# Fitting a nanobody to a CAP domain

How does a binder grip a surface where aromatic rings sit beside charged side chains? Rings favor close, water-excluding packing, while charges need water or a polar partner. The target here is a CAP domain-containing protein from Pseudomonadota, and the binder is a 117-residue nanobody.

Target sequence: MSANVSWVLLLLVGALLQPAQADLPATSRPTAIEQRVLELVNEARSRGQRCGREHFPAADPLSLARPLRSAADAHARDMARRSYFEHRAMDGSQPKDRVLRAGYRPRLTGENIAFGPESAEEVVAGWLESPGHCANLMDQRFIDMGVAVALGRQRGHFYWVQVLGAPLR

Starting nanobody: QVQLQESGGGLVEAGGSLRLSCLGSGLTSSLLLMGWFRQAPGKEREFVASIFTSTGDTNYADSVKGRFTISRDNAKNTVYLQMSSLKPEDTAVYYCAGVRRFRPQVWGQGTQVTVSS

Structure prediction before any mutation:
């Protein structure tokens, strides 16, 4: 940055030669929501959790992976646009297919989905209360996650997708 | 808890019509989206149509657009699939599905539709 950006005047000239495609507004991204979901999930992973009748020990914190968010976003948008709610997408793809398509090479893939929650707190609490989703959150084998939310046709019709992964290496 | 029960399946000649019903019982107010899927022998279950319970907005698979109509009677907690211009390719078990918060879709038991040529 510093040495390259000491060419700020050159970047300004470059901006005149490269239309605003290089400077999309960061405030329109769902970054705050994704970071908040990560925080809440990692709080849960830092302690033992009861998922239904099973106890899961603490697990290491997850990291965000951009390809996993891209896979999550594509599925959330597809469910919202086509008015369905399933792990298997209308093009036949399963979570692993979408993860591979987004450029992540998984050894392991997991997916949690939700319809309706209006906040990171609400969605994570809901997943923790569901034994299958809770087990995904607490699975110590996962290293990375991504999450996205898409708005359906009506207020309150939010489609959440969390994708979990462990890289091949 | 929510339970879904389909009815109205049967044998019909190609070009004919049939109306399927899906009755919801239990906590039906928790159903935010309802729809129909179908599964032909040896094939995977596929989306047919859906309707939002609050707005009535509908969506259809391309293969059924213009031939099938989904509708809802809120007072009876019932969703209908009106099928017309039926083809042998529409032969399948038809499943009603409903969406609640935080959970995968709730499924009915299915009803057989057979379209003879």
């Amino acid at each position: 940055m510093s040495a390259n950006v000491s060419w700020v005047l050159l970047l300004l000239v470059g901006a005149l030669l490269q239309p605003a495609q290089a400077d999309l507004p960061a405030t329109s991204r769902p970054t705050a929501i994704e970071q908040r979901v990560l925080e809440l999930v990692n709080e849960a992973r830092s302690r033992g959790q009861r998922c239904g009748r099973e106890h899961f020990p603490a697990a290491d914190p997850l990291s965000l992976a951009r390809p996993l968010r891209s896979a999550a976003d594509a599925h959330a948008r597809d469910m919202a646009r086509r008015s369905y709610f399933e792990h298997r997408a209308m093009d036949g793809s399963q979570p692993k297919d979408r993860v591979l398509r987004a450029g992540y090479r998984p050894r392991l893939t997991g997916e949690n989905i939700a319809f309706g929650p209006e906040s990171a707190e609400e969605v994570v609490a809901g997943w923790l209360e569901s034994p299958g989703h809770c087990a995904n959150l607490m699975d110590q084998r996962f290293i990375d996650m991504g999450v996205a939310v898409a708005l359906g046709r009506q207020r309150g019709h939010f489609y959440w997708v969390q994708v979990l992964g462990a890289p091949l290496r | 808890q929510v339970q879904l029960q389909e009815s109205g399946g049967g044998l019909v000649e190609a070009g004919g019509s049939l109306r399927l019903s899906c009755l919801g019982s239990g906590l039906t107010s928790s159903l935010l989206l309802m729809g129909w899927f179908r599964q032909a022998p040896g094939k995977e279950r596929e989306f047919v149509a859906s309707i939002f319970t609050s707005t009535g907005d509908t969506n259809y698979a391309d293969s059924v657009k213009g031939r099938f109509t989904i509708s809802r009677d809120n007072a009876k907690n019932t969703v209908y699939l009106q099928m017309s211009s039926l083809k042998p390719e529409d032969t399948a078990v038809y499943y009603c599905a409903g969406v609640r918060r935080f959970r995968p879709q709730v499924w009915g038991q299915g009803t057989q539709v057979t379209v003879s040529s």

All structures and changes in binding come from computation, not experiment. Residues are numbered sequentially along each chain, without an antibody numbering scheme. Every swap is in the nanobody, whose binding loops are CDR1, CDR2 and CDR3, and each trial is built on and compared with the best design so far.

## Trial 1

What does T28V + L33Q + V99A do in CDR1 and CDR3?

Result: The combination is predicted to be neutral and is not kept. Leu33 packs against target Tyr84 and Val99 against target Phe85 and Phe115, while Thr28 has no steady partner. The variant cannot be placed reliably, so its contacts are unknown.

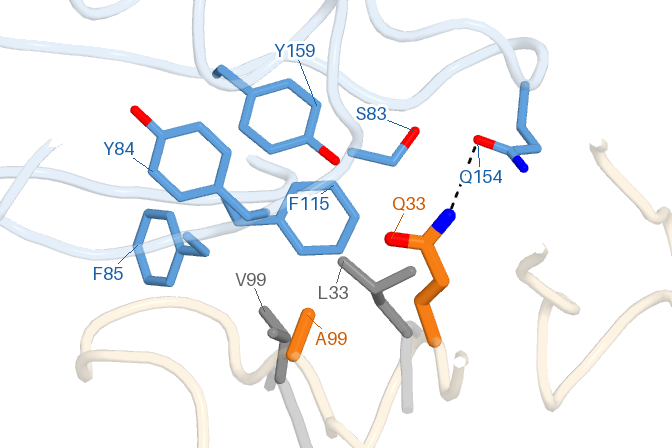
L33Q + V99A near target Tyr84, Phe85 and Phe115, with old side chains gray, new ones orange and target residues blue. Here and below, any dashes link polar atoms that lie close in one sampled model; the description keeps to bonds found in a majority of the models.

## Trial 2

How does L32G + L33G + T55R fare in CDR1 and CDR2?

Result: Predicted affinity falls, and the pose is uncertain. Leu32, Leu33 and Thr55 originally touch target Phe115, Tyr84 and Gln154, respectively. Glycines probably remove useful packing and loosen the loop, though the arginine may also contribute.

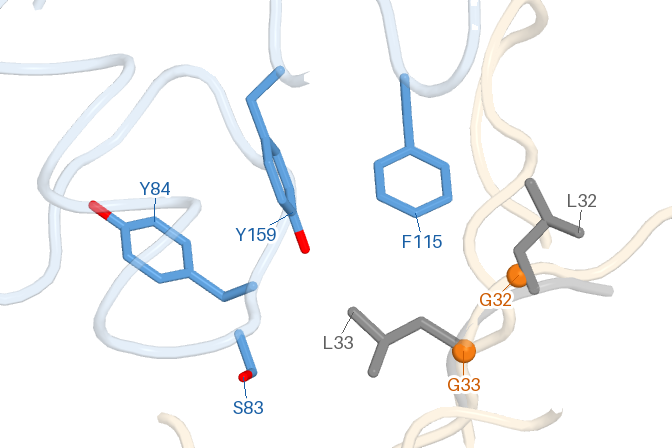
L32G + L33G, laid onto the earlier pose, near target Tyr84 and Phe115.

## Trial 3

What follows from V99T + R101K in CDR3?

Result: Predicted affinity rises sharply, and this becomes the best design so far. Thr99 retains valine's packing on target Phe85 and Phe115. Lys101 keeps arginine's salt bridge to target Glu122, packs on Pro117 instead of Gly116, and adds a backbone-to-backbone hydrogen bond with Phe115.

Elsewhere, nanobody Leu33, Phe37 and Glu44 gain contacts with target His157, Ser83 and Arg82, respectively. The pair may seat the whole binder better, but neither swap is tested alone.

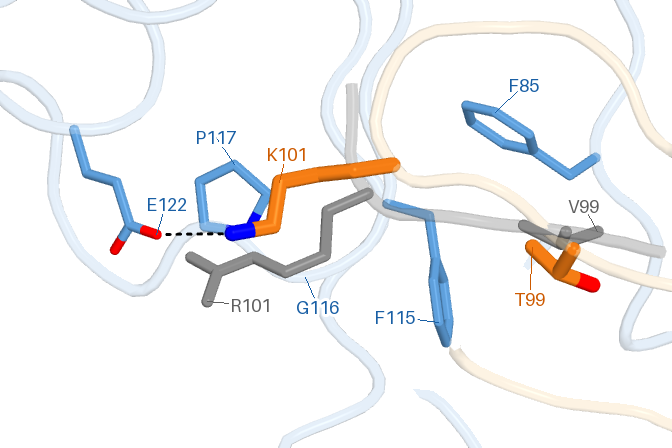
V99T + R101K near target Phe85, Phe115, Pro117 and Glu122.

## Trial 4

What happens with L32Y in CDR1?

Result: The swap is predicted to be strongly deleterious. Tyrosine packs on target Phe115 as leucine does, but nanobody Lys101 loses its contact with target Pro117. The larger ring may disturb the neighboring CDR3.

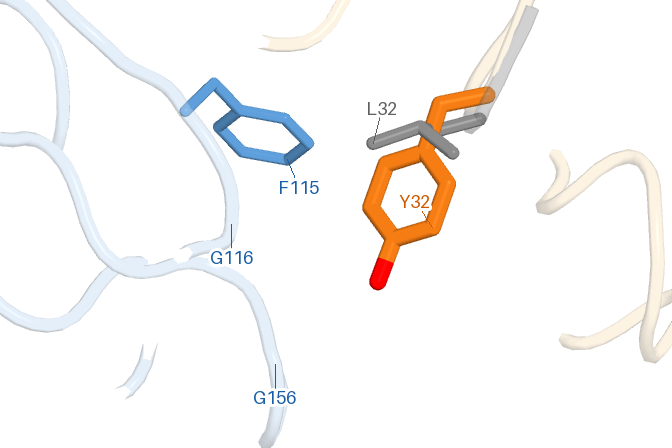
L32Y beside target Phe115, Gly116 and Gly156.

## Trial 5

How does F52Q + F102S + Q105L fare in CDR2 and CDR3?

Result: By the model, binding is far less likely, and no dependable pose emerges. Before the swaps, Phe52 touches target His157, Phe102 packs on target Ala114, Pro117, Gly126 and Trp127, and Gln105 lies against target Tyr84 and Phe85, hydrogen-bonding to the latter's backbone. Losing the rings and the amide could each be costly.

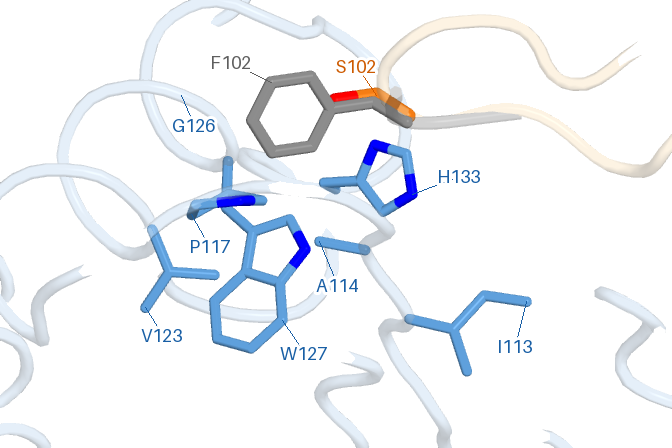
F102S, laid onto the earlier pose, near target Ala114, Pro117, Gly126 and Trp127.

## Trial 6

What does N59K do in CDR2?

Result: Predicted affinity drops. Lysine keeps asparagine's packing on target Arg153 and adds a hydrogen bond to Ser83, but nanobody Leu33 and Phe47 lose touch with target His157 and Arg153, respectively. A longer, positive side chain may fit poorly beside an arginine.

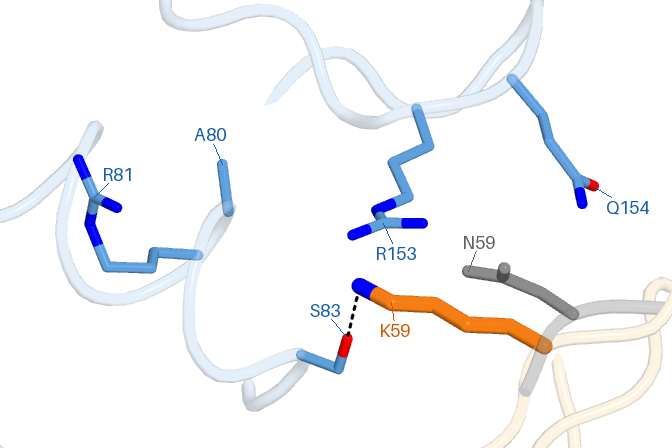
N59K near target Ser83, Arg153 and Gln154.

## Trial 7

What comes of L33D + F102L in CDR1 and CDR3?

Result: The pair is predicted to be deleterious. Asp33 stays on target Phe115 and trades packing on His157 for a hydrogen bond. Leu102 keeps the backbone hydrogen bond to target His133 but no longer reaches Pro117 or Trp127. Either an underfilled pocket or a charge against a ring could be responsible.

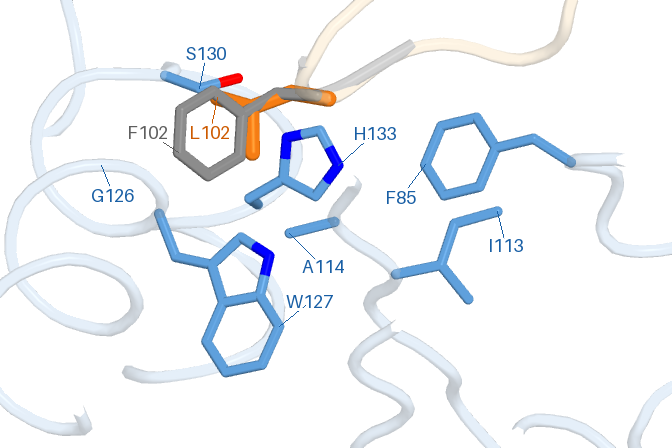
F102L near target Ala114, Gly126, Trp127 and His133.

## Trial 8

What is the effect of P104S in CDR3?

Result: The design is less likely to bind, by the model. Proline packs on target Glu86, whereas serine only grazes Phe85, Glu86 and His87. Proline's ring probably supplies both contact and a stiffer loop.

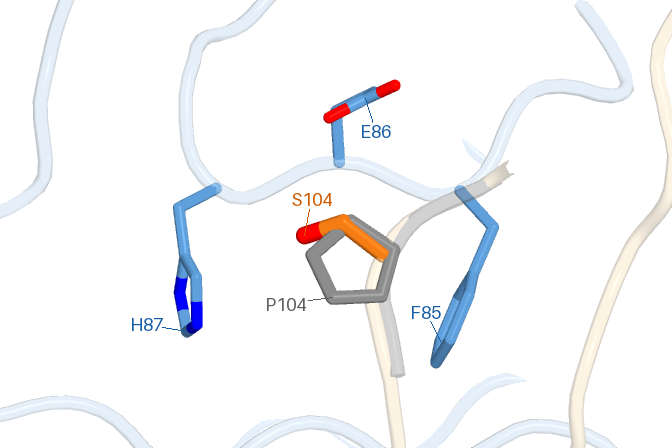
P104S beside target Phe85, Glu86 and His87.

## Trial 9

How does L33N + F52Y + T58I fare in CDR1 and CDR2?

Result: Predicted affinity falls. Tyr52 adds packing on target Phe115 and a hydrogen bond to His157, and Ile58 preserves the backbone hydrogen bond to target Gln154. Asn33, however, only brushes target Phe115, where leucine covers both that ring and His157. This loss may outweigh the gains, although no swap is isolated.

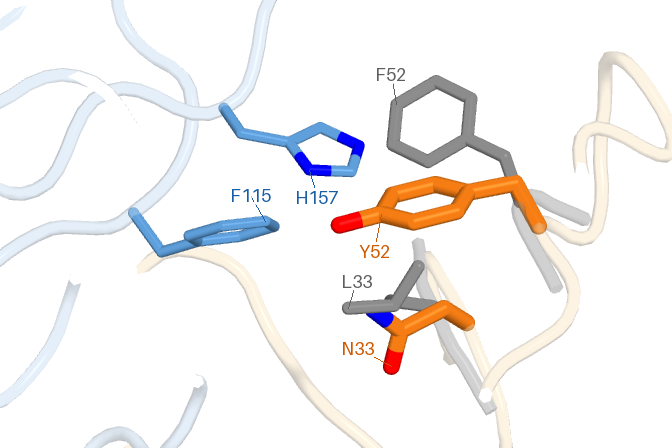
L33N + F52Y beside target Phe115 and His157.

## Trial 10

What does T58S do in CDR2?

Result: Predicted affinity is essentially unchanged, and threonine stays. The backbone hydrogen bond to target Gln154 fades to a slight contact, while nanobody Asn59 gains a hydrogen bond to target Arg153. The two changes may offset each other.

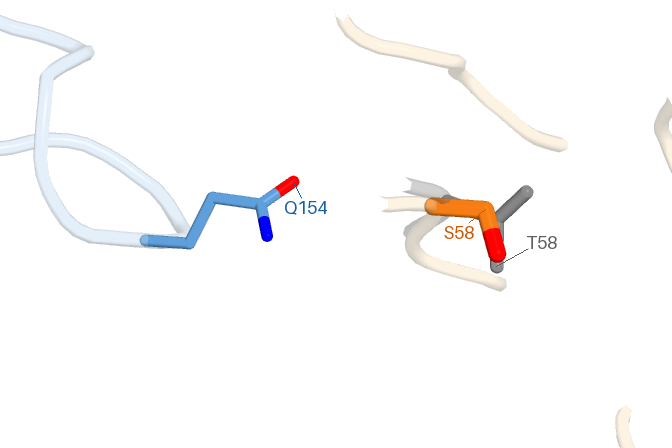
T58S beside target Gln154.

## Trial 11

What happens with L32M in CDR1?

Result: The model makes binding less likely. Both residues pack on target Phe115, so the contacts do not explain the drop. With tyrosine also disfavored, this position may prefer leucine's compact, branched shape.

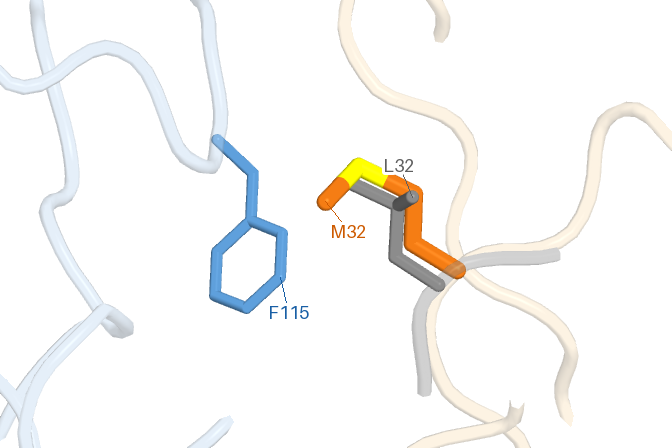
L32M beside target Phe115.

## Trial 12

What follows from K101P + F102R + P104D in CDR3?

Result: Predicted affinity falls steeply, with no reliable placement. Pro101 has neither a charge for target Glu122 nor a backbone NH to donate. Arg102 brings charge to the ring's largely nonpolar pocket, and Asp104 replaces the proline beside target Glu86 with a like charge. Any of these could be responsible.

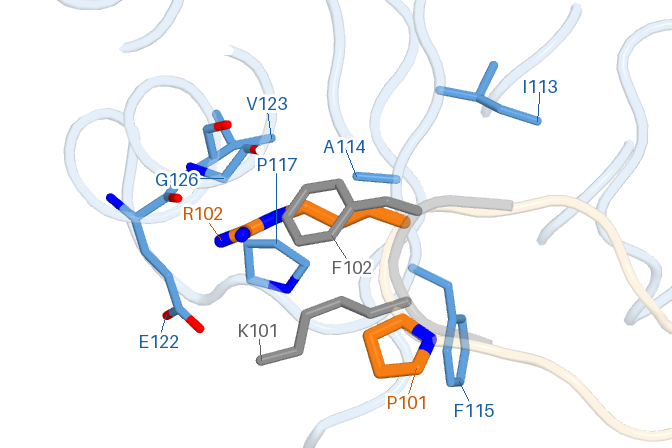
K101P + F102R, laid onto the earlier pose, near target Phe115, Pro117 and Glu122.

## Trial 13

How does D57L + N59Q + R103Y fare in CDR2 and CDR3?

Result: The set is predicted to be deleterious. Position 57 remains peripheral, and Tyr103 gains a hydrogen bond to target Ser130 and packing on His133. Gln59 shifts from target Arg153 to Gln154, and nanobody Phe47 also loses Arg153. The same Phe47 loss accompanies N59K, hinting that longer side chains at 59 disturb this patch.

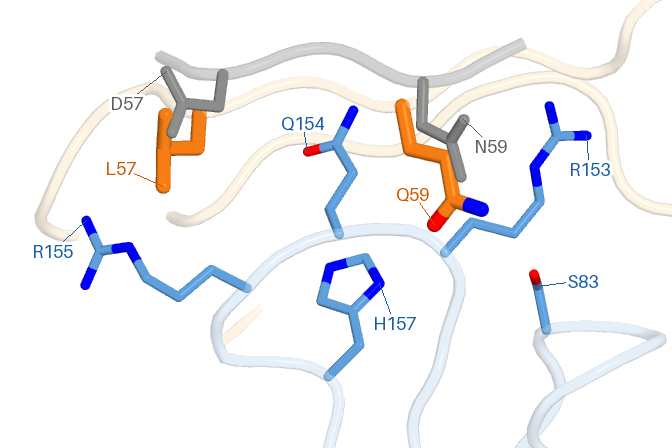
D57L + N59Q near target Arg153, Gln154 and Arg155.

## Trial 14

What does R103E do in CDR3?

Result: The swap is predicted to be beneficial and joins the best design so far. Arginine only skims target Phe85, and glutamate is similarly light on Phe85, Ser130 and His133. Nanobody Asn59 gains a hydrogen bond to target Arg153, but it also does so in the neutral trial 10. Contacts therefore explain little, and a better charge balance in this basic loop is only a possibility.

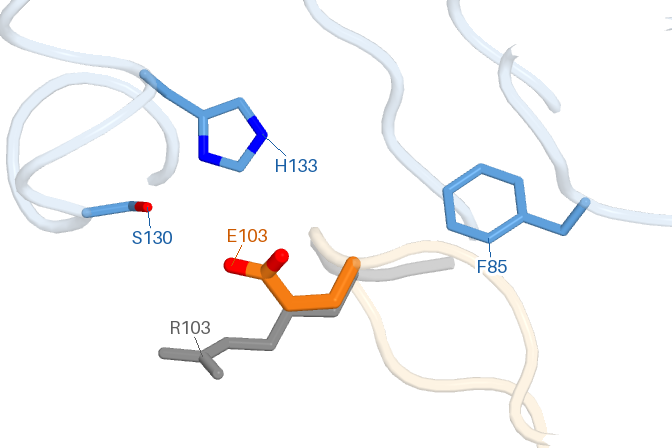
R103E near target Phe85, Ser130 and His133.

## Trial 15

What comes of K101L + F102S in CDR3?

Result: Binding becomes much less likely in the model, and the pose is unresolved. Leucine cannot form the salt bridge to target Glu122, and serine is too small to span Pro117 and Trp127 as phenylalanine does. Both losses plausibly matter.

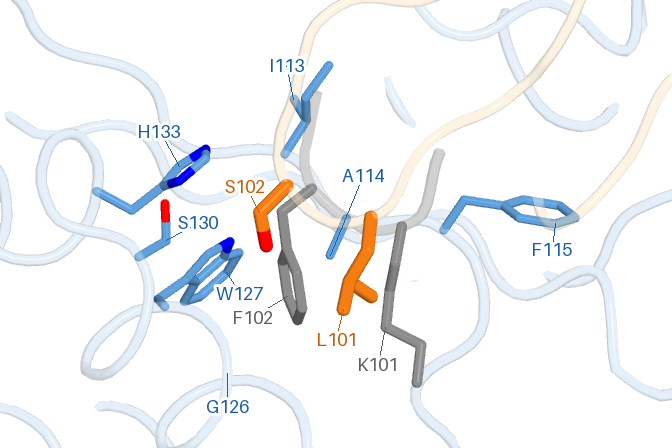
K101L + F102S, laid onto the earlier pose, near target Phe115, Gly126 and Trp127.

## Trial 16

How does S30T + M34K + F52W fare in CDR1 and CDR2?

Result: Predicted affinity rises, and all three swaps are kept. Positions 30 and 34 make no steady target contact before or after. Trp52 retains packing on target Phe115 and His157, extends to Gly156 and hydrogen-bonds to His157. Its broad ring and NH offer a plausible explanation, but its contribution is not isolated.

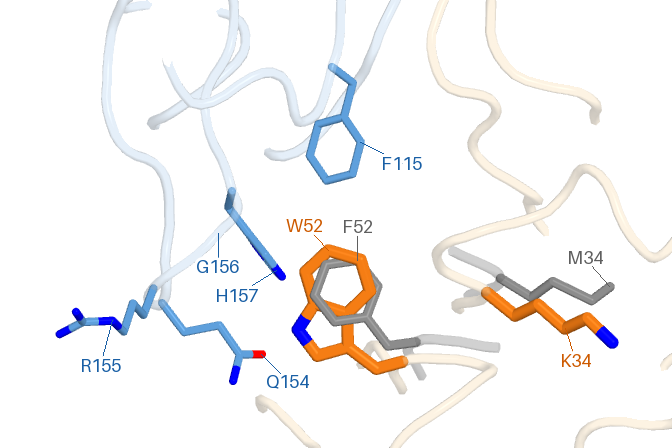
M34K + F52W near target Phe115, Gly156 and His157.

## What this target wants

The best design overall carries S30T + M34K + F52W + V99T + R101K + R103E. Its interface is modelled with confidence, and its predicted binding is far better than the starting nanobody's.

Final nanobody: QVQLQESGGGLVEAGGSLRLSCLGSGLTSTLLLKGWFRQAPGKEREFVASIWTSTGDTNYADSVKGRFTISRDNAKNTVYLQMSSLKPEDTAVYYCAGTRKFEPQVWGQGTQVTVSS

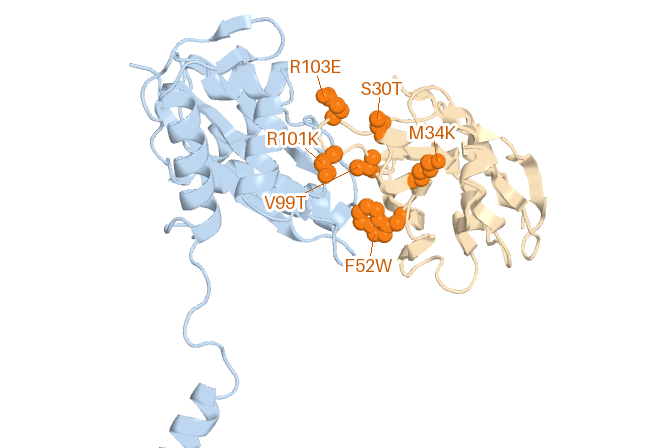
The final complex, with the target pale blue, the nanobody pale orange and side chains that differ from the start as orange spheres.

The predictions favor a CDR3 with Thr99 against target Phe85 and Phe115, a positive Lys101 reaching target Glu122, and an aromatic Phe102 between target Pro117 and Trp127. Glu103 and a rigid Pro104 follow, then Gln105 bonding to the backbone of target Phe85.

Around target Phe115 and His157, they favor leucines at 32 and 33 and a large aromatic at 52, although the evidence for 33 and 52 comes from combined swaps. Near target Arg153, they prefer the short, neutral Asn59. Framework residues complete the interface, including Glu44 paired with target Arg82 and Trp107 with target Glu86.

The predictions argue against tyrosine or methionine at 32, lysine at 59 and serine at 104. Combinations that remove the charge at 101 or the ring at 102 also fare poorly, and a new hydrogen bond is no sure gain when nearby packing is lost.